Scientist: The target is ATP synthase subunit delta from Alphaproteobacteria: MLSNKSSHKIETAKRYAKALLLSCNNSSDVQKAKKDFDDFIKTFNKLEELKFFFQTPLINPIKKKKILIEILNKIKLCEIFSNFLITLANNGKLFLLKNIFIEFNNLLDEKNGVLEVSITTIDSIEKTTQKRIQSSLEKTLNCKIKLKEIIDTSIIGGIILKVNSIMIDNSIKNKLQDYNFNERLN

The starting design is a minibinder: MSPRERRRAKYLGNLRTLREMAEDVERQVRESGASEREKQAMRMVGAEWAERMLRRIHEAYEEEERRAQ

A model of the two together, with the target as the first chain:
């Protein structure tokens, strides 16, 4: 009996998570919605009054929606996520917010595994700096990063970036850096 | 050109080259077929590299100025 109730909550949360993703027209919309959802959950976890408001059955749905709109007017959220929260309020599903958050992240994780990032330069980056870059990318992008450094003195200068299969090559433009030392005025 | 003017010209030239390289990286990212997450990763790594190179250019200039004294 309880496992059927938990399964129903999870299935409902998956449907709302899919609906949120489908309301996003491109990758930029997904990133904006994801960022706002992350930030809202942080606030949700800190403020007992907000948590109680979302979870309580004691406020009727019409009043709950009006209060939510007032809250949303004070918080600068993207239109997609704001409208999603209003939809949850209209359907009496605000209590599922954390379940929906989990399922939304699961959908994104299924699509985006690990980003492979390769950096080719003329000299090494210190290991502590590499770890800082990796941590910053993982936090900002909410995915695991495999960071690889390639040292290639033959590029003379500049940088080659590879992320998954996409390569940015800016190595040729730096080759004349020392050439300016040899400039003669006569 | 005096030795001082030559050192300054090199410094300013390197700053201009770095700016042009950063602009070229951004152009390649924008024109790539990468996802937004991939593009953001490229931009963040590119920015870290550019900041590192800027620091090296500045430190080399200051060292050359110190040796001239």

How does it sit?

Colleague: Every structure and binding outcome here comes from modelling the two proteins together, and none is measured. The binder uses two helices. On the first, Met21, Val25, Gln28 and Val29 lie around the target's Ile168 and Asn170. On the second, Ala41, Met42, Met44, Val45 and Trp49 cover a largely hydrophobic surface formed by target strands and a neighboring helix. Polar links include binder Glu38 with target Asn164, and binder Arg56 with target Asp123.

Scientist: Does swapping the binder's Ala41 to Met leave binding intact?

Colleague: No, it is predicted to impair binding severely. Ala41, on the second helix, rests its methyl group against the target's Val163. With Met, the model finds no reliable placement for the binder, so I can only infer that the longer side chain lacks room.

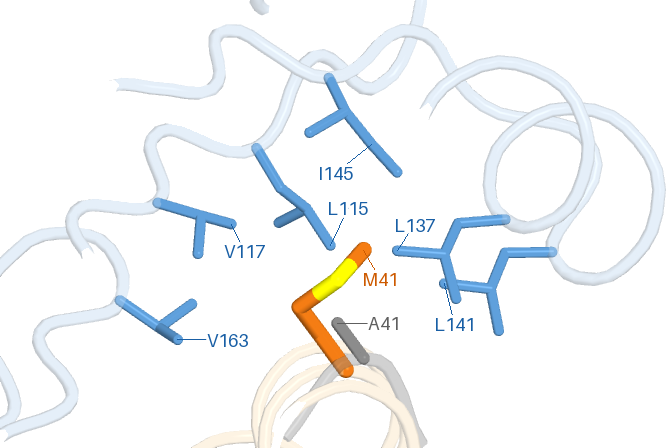
Ala41 to Met near target Leu115, Leu141 and Val163, with the old side chain gray, the new one orange and target residues blue. In every panel, a dashed line is a polar contact in that particular model; a bond that most other predictions lack is treated as absent in the text.

Scientist: Does Met42 to Gln represent an improvement?

Colleague: No, a large predicted regression. Met42 nestles among the target's Val163, Ile166 and Ile168, and the Gln variant's pose is uncertain. Gln is similar in length, but its amide needs hydrogen-bond partners that those greasy side chains cannot supply, which probably explains the loss.

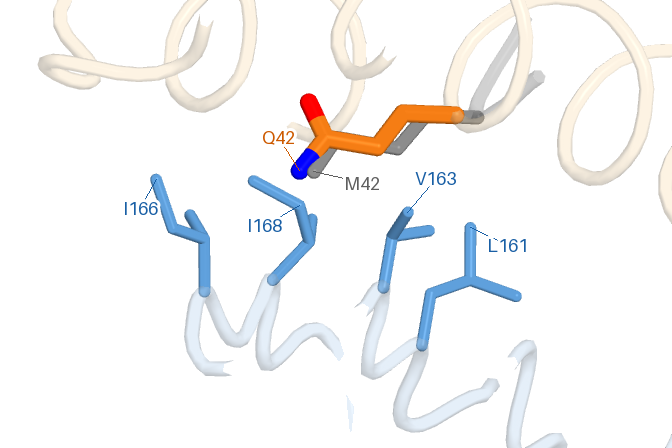
Met42 to Gln beside target Leu161, Val163, Ile166 and Ile168.

Scientist: Should a trial combining Thr17 to Arg, Arg37 to Asn and Glu38 to Thr be considered a downgrade from the incumbent, our best design so far?

Colleague: Yes, a predicted downgrade. Arg37 lays its long side chain across the target's Leu115, Leu141 and Cys143, whereas Asn only grazes Leu141. Thr38 touches target Val163 and Ile166 but lacks Glu's hydrogen bond to Asn164. On the first helix, Thr17 brushes target Asn174, while Arg finds no lasting partner. The binder also shifts, and its Val45 leaves target Leu137. Shortening positions 37 and 38 may be costly, but no swap can be blamed individually.

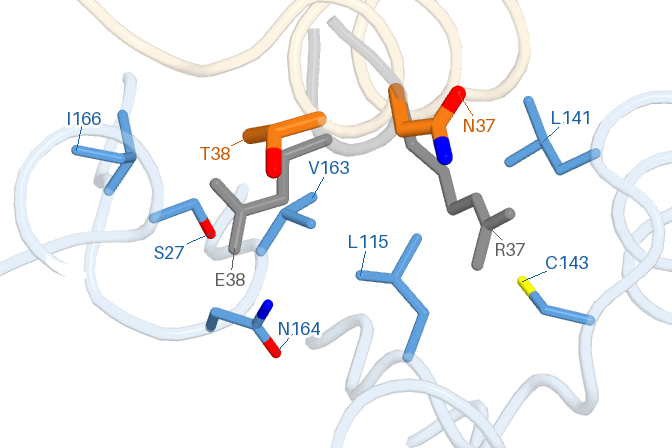
Arg37 to Asn and Glu38 to Thr near target Leu115, Leu141, Val163 and Asn164.

Scientist: If the binder carried Gln28 to Asn, Glu38 to Asp and Arg56 to Lys, would binding get stronger?

Colleague: No, it is expected to weaken instead. The original residues hydrogen-bond to the backbone of target Asp169, hydrogen-bond to Asn164 and form a salt bridge with Asp123, respectively. Each swap keeps similar chemistry but shortens the reach, which could strain those links. Without a trustworthy pose, I cannot say which suffers.

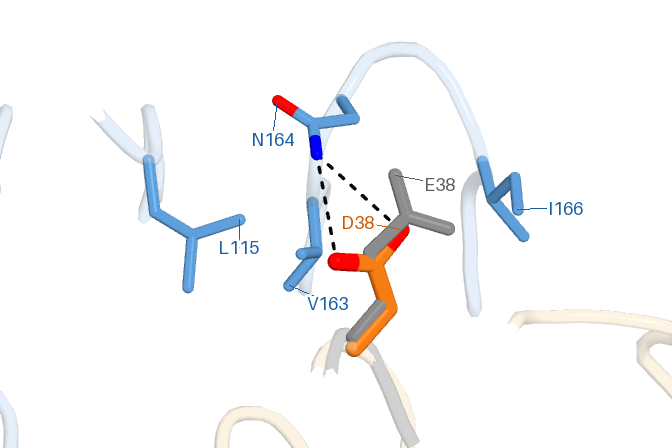
Glu38 to Asp near target Val163, Asn164 and Ile166.

Scientist: Say we engineer Arg52 to Leu into the binder. Gain, loss, or no real change?

Colleague: No real change is predicted. Arg52, farther along the second helix, leans on Ile125 in a target loop, while Leu makes no persistent contact. Binder Asn14 also parts from target Gln177. Both contacts appear dispensable, and the incumbent stays.

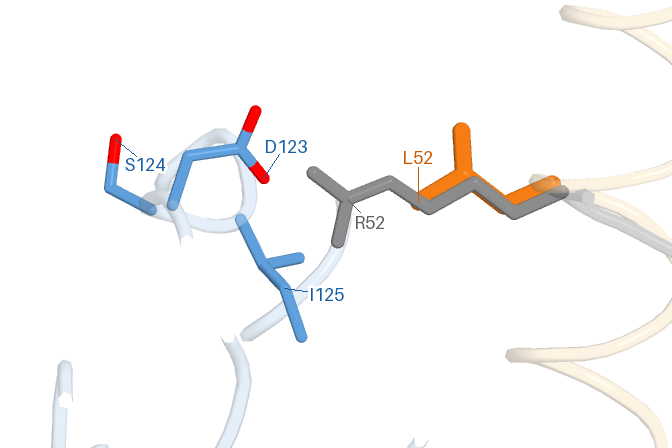
Arg52 to Leu near target Asp123, Ser124 and Ile125.

Scientist: True or false: Glu38 to Trp, Ala41 to Ser and Met44 to Leu together would cost some binding.

Colleague: True, the predicted loss is large. In the incumbent, Glu38 and Ala41 both meet the target's Val163, and Met44 lies along Ser136, Leu137 and Thr140 on the target helix. The variant has no dependable pose. Trp adds bulk and removes the carboxylate that bonds to target Asn164, Ser brings a hydroxyl to a hydrophobic spot, and Leu is shorter and branched. Any of these could contribute.

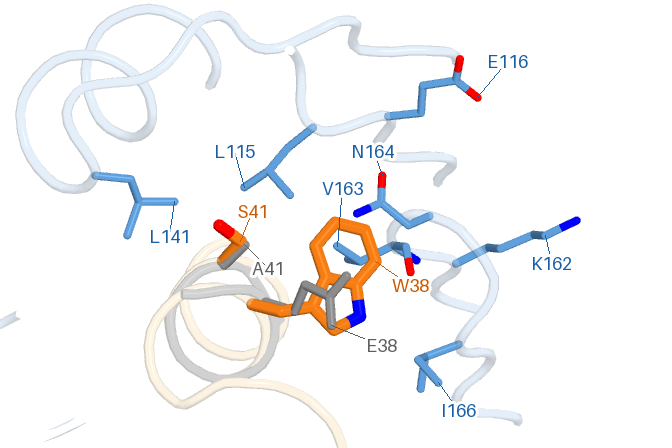
Glu38 to Trp and Ala41 to Ser, laid onto the earlier design's pose, near target Leu115, Val163 and Asn164.

Scientist: Does combining Asp24 to Ser, Ser32 to Trp and Gln40 to Phe leave binding intact?

Colleague: No, modelled binding is badly impaired. On the first helix, Asp24 hydrogen-bonds to target Asn170 and Ser32 just reaches Ile166. On the second, Gln40 rests against target Leu141. The new rings might crowd the interface, or Ser might fall short of Asn170, but the variant's placement is too uncertain to tell.

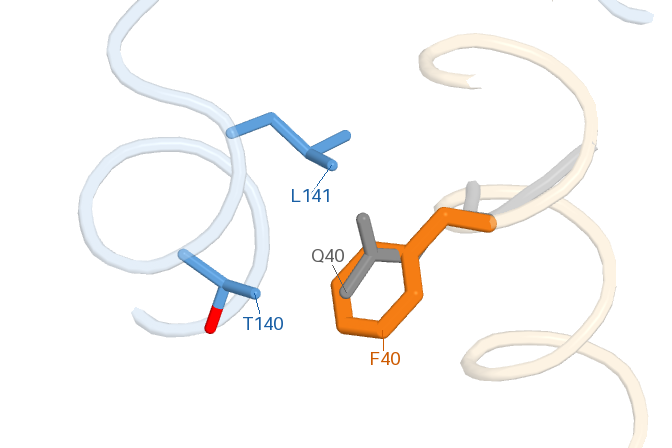
Gln40 to Phe, laid onto the earlier design's pose, beside target Thr140 and Leu141.

Scientist: Is Met44 to Arg an improvement?

Colleague: No, it is computed to be a major regression. Met44 offers a flexible, nonpolar surface to the target helix around Leu137. The Arg variant does not settle convincingly, plausibly because it pushes a bulky charged group into that contact, near the target's own positive Arg132.

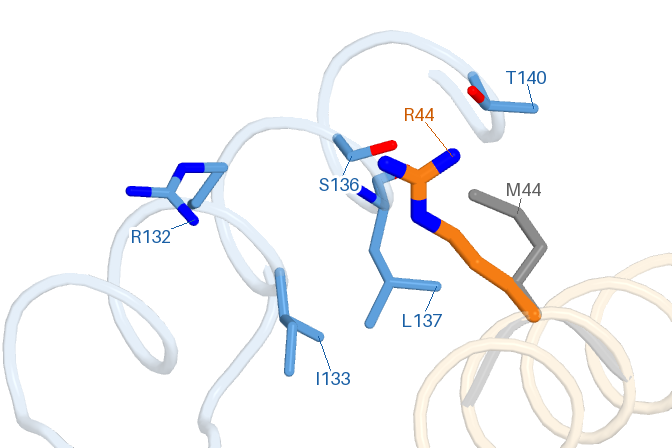
Met44 to Arg, laid onto the earlier design's pose, near target Arg132, Ser136, Leu137 and Thr140.

Scientist: Would Met53 to Tyr count as a downgrade?

Colleague: No, essentially a lateral move in the prediction. Met53, on the second helix, has no regular partner, and Tyr only skims the target's Gly158, while binder Asn14 loses target Gln177. The ring seems to add little at this edge, so we keep the incumbent.

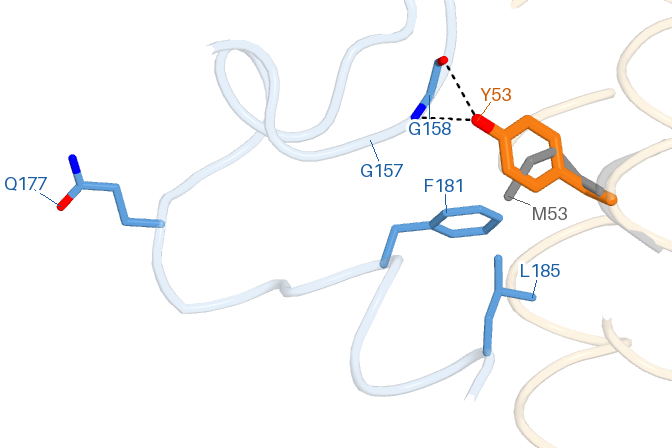
Met53 to Tyr near target Gly157, Gly158 and Gln177.

Scientist: With Arg6 to Lys, Glu36 to Asp and Met42 to Gln, would binding get stronger?

Colleague: No, it is predicted to weaken sharply, with no credible pose. Arg6 and Glu36 have no consistent contact with the target, and their swaps preserve charge. Met42 to Gln does comparable damage alone, so disturbing the hydrophobic patch around target Ile168 is probably explanation enough.

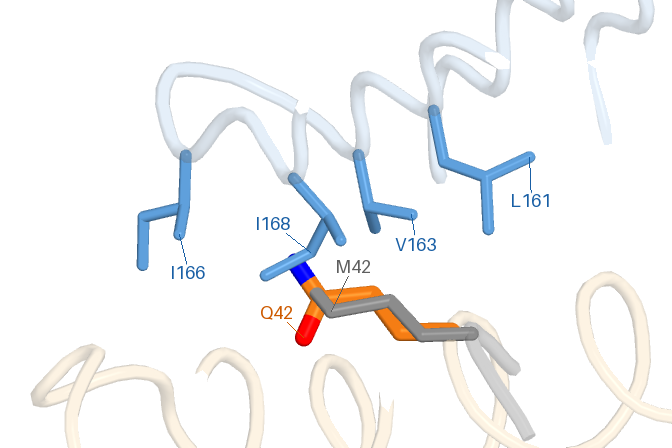
Met42 to Gln among target Leu161, Val163, Ile166 and Ile168.

Scientist: Say we put in Val25 to Phe. Gain, loss, or no real change?

Colleague: A large predicted gain. Val25, on the first helix, touches the target's Ile168 and Asn170. Phe keeps both and extends to Leu161, suggesting that the ring fills hydrophobic space Val cannot reach. The binder shifts, and its Arg37 gains a hydrogen bond to the backbone of target Asn112.

Some contacts go: binder Asn14 with target Gln177, Asp24 with Asn170, and Ala41 with Val163. The better packing apparently outweighs them, and this becomes the incumbent.

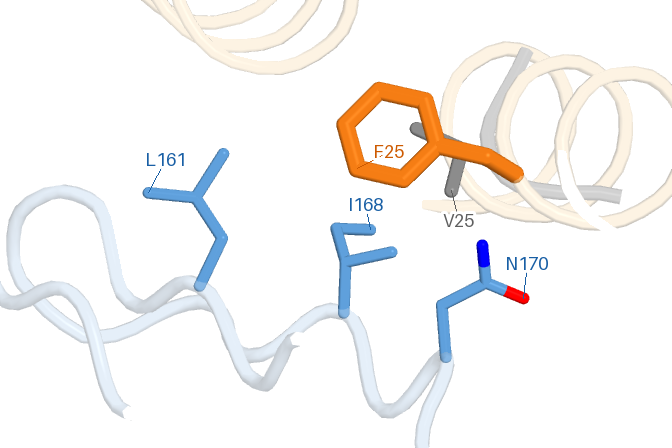
Val25 to Phe beside target Leu161, Ile168 and Asn170.

Scientist: True or false: adding Met42 to Leu would cost some binding.

Colleague: False; predicted binding is retained at about the same level. In the new incumbent, Met42 meets target Leu161 as well as Val163, Ile166 and Ile168. Leu gives up only Ile166, while binder Ala41 and Val45 regain target Val163 and Leu137. Unlike Gln, Leu keeps the patch nonpolar, which is probably why it is tolerated. The incumbent keeps Met.

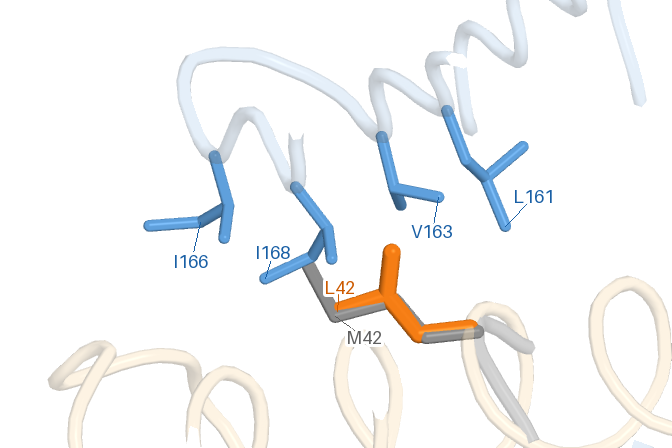
Met42 to Leu beside target Leu161, Val163, Ile166 and Ile168.

Scientist: Does Gln28 to Tyr leave binding intact?

Colleague: No, the model predicts a heavy loss. Gln28 lies against the target's Ile168 and hydrogen-bonds to the backbone of Asp169. Tyr leaves the pose unresolved. Its rigid ring may not fit along that strand as the slender Gln does.

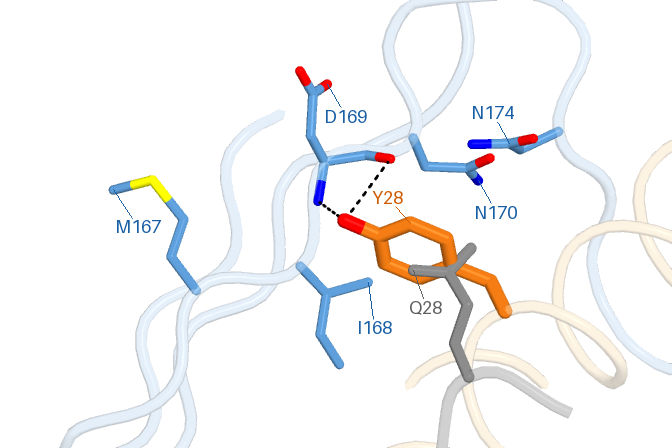
Gln28 to Tyr near target Ile168, Asp169 and Asn170.

Scientist: Do Ala22 to Asn, Met42 to Phe and Gly46 to Tyr together represent an improvement?

Colleague: Yes, a predicted improvement, and all three carry into the incumbent. Gly46, on the second helix, has no stable contact, whereas Tyr reaches the target's Ile159. Phe42 keeps Met's hydrophobic partners, and Asn22 drops Ala's faint touch on target Asn170. Binder Ala41 and Val45 again recover target Val163 and Leu137.

The rings may cover the strands more fully, though neither can be credited alone. Binder Arg52 leaves target Ile125, and Gln28 loses its backbone hydrogen bond, so that bond does not look essential.

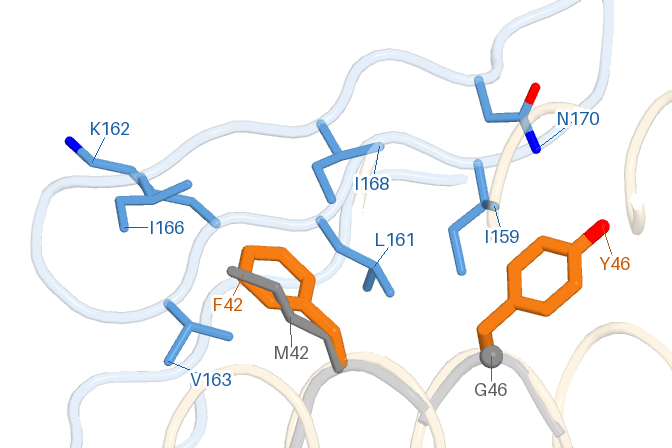
Met42 to Phe and Gly46 to Tyr near target Ile159, Leu161, Val163 and Ile168.

Scientist: Should Phe42 to Ile, Glu48 to Arg and Arg56 to Thr be considered a downgrade?

Colleague: Yes, a steep predicted downgrade. Glu48 forms a salt bridge with the target's Arg132, and Arg puts a like charge there instead. Thr56 loses the salt bridge to target Asp123. Ile42 misses target Leu161, and binder Phe25 comes away from both Leu161 and Asn170. New hydrogen bonds from binder Gln28 and Tyr46 do not appear to compensate. Charge and packing both worsen, and their shares cannot be separated.

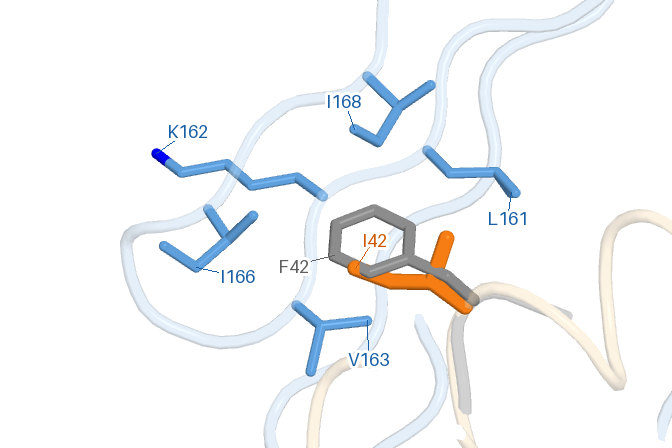
Phe42 to Ile near target Leu161, Val163, Ile166 and Ile168.

Scientist: Which design comes out best overall?

Colleague: The one with Val25 to Phe, Ala22 to Asn, Met42 to Phe and Gly46 to Tyr. It is predicted to bind far better than the start, with a confidently modelled interface.

Its sequence is: MSPRERRRAKYLGNLRTLREMNEDFERQVRESGASEREKQAFRMVYAEWAERMLRRIHEAYEEEERRAQ

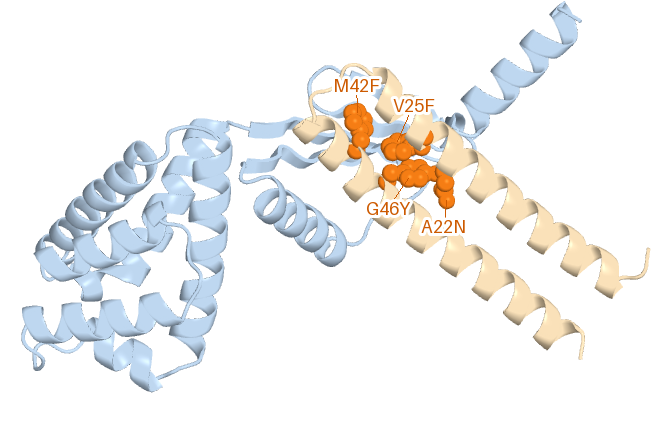
The whole final complex, with the target pale blue, the binder pale orange and side chains that differ from the start as orange spheres.

Scientist: So what does this target want from a binder?

Colleague: The predictions favor hydrophobic coverage of its strands, especially Leu161, Val163 and Ile168. On the binder, Phe25 has the clearest support. Position 42 suits Met, Leu or Phe, and Tyr46, part of a favorable combination, joins Trp49 against target Ile159. Small Ala41, nonpolar Met44 and Val45, and slender Gln28 complete the fit.

Around that core, the predictions favor keeping long Arg37 and Glu38, with Glu48 facing target Arg132 and Arg56 facing target Asp123, although that evidence comes from combined swaps. Binder positions 52 and 53 look more forgiving. The choices to avoid are polar Gln at 42, charged Arg at 44, and the added bulk of Met at 41 or Tyr at 28. Larger side chains seem to help only where there is hydrophobic space to receive them.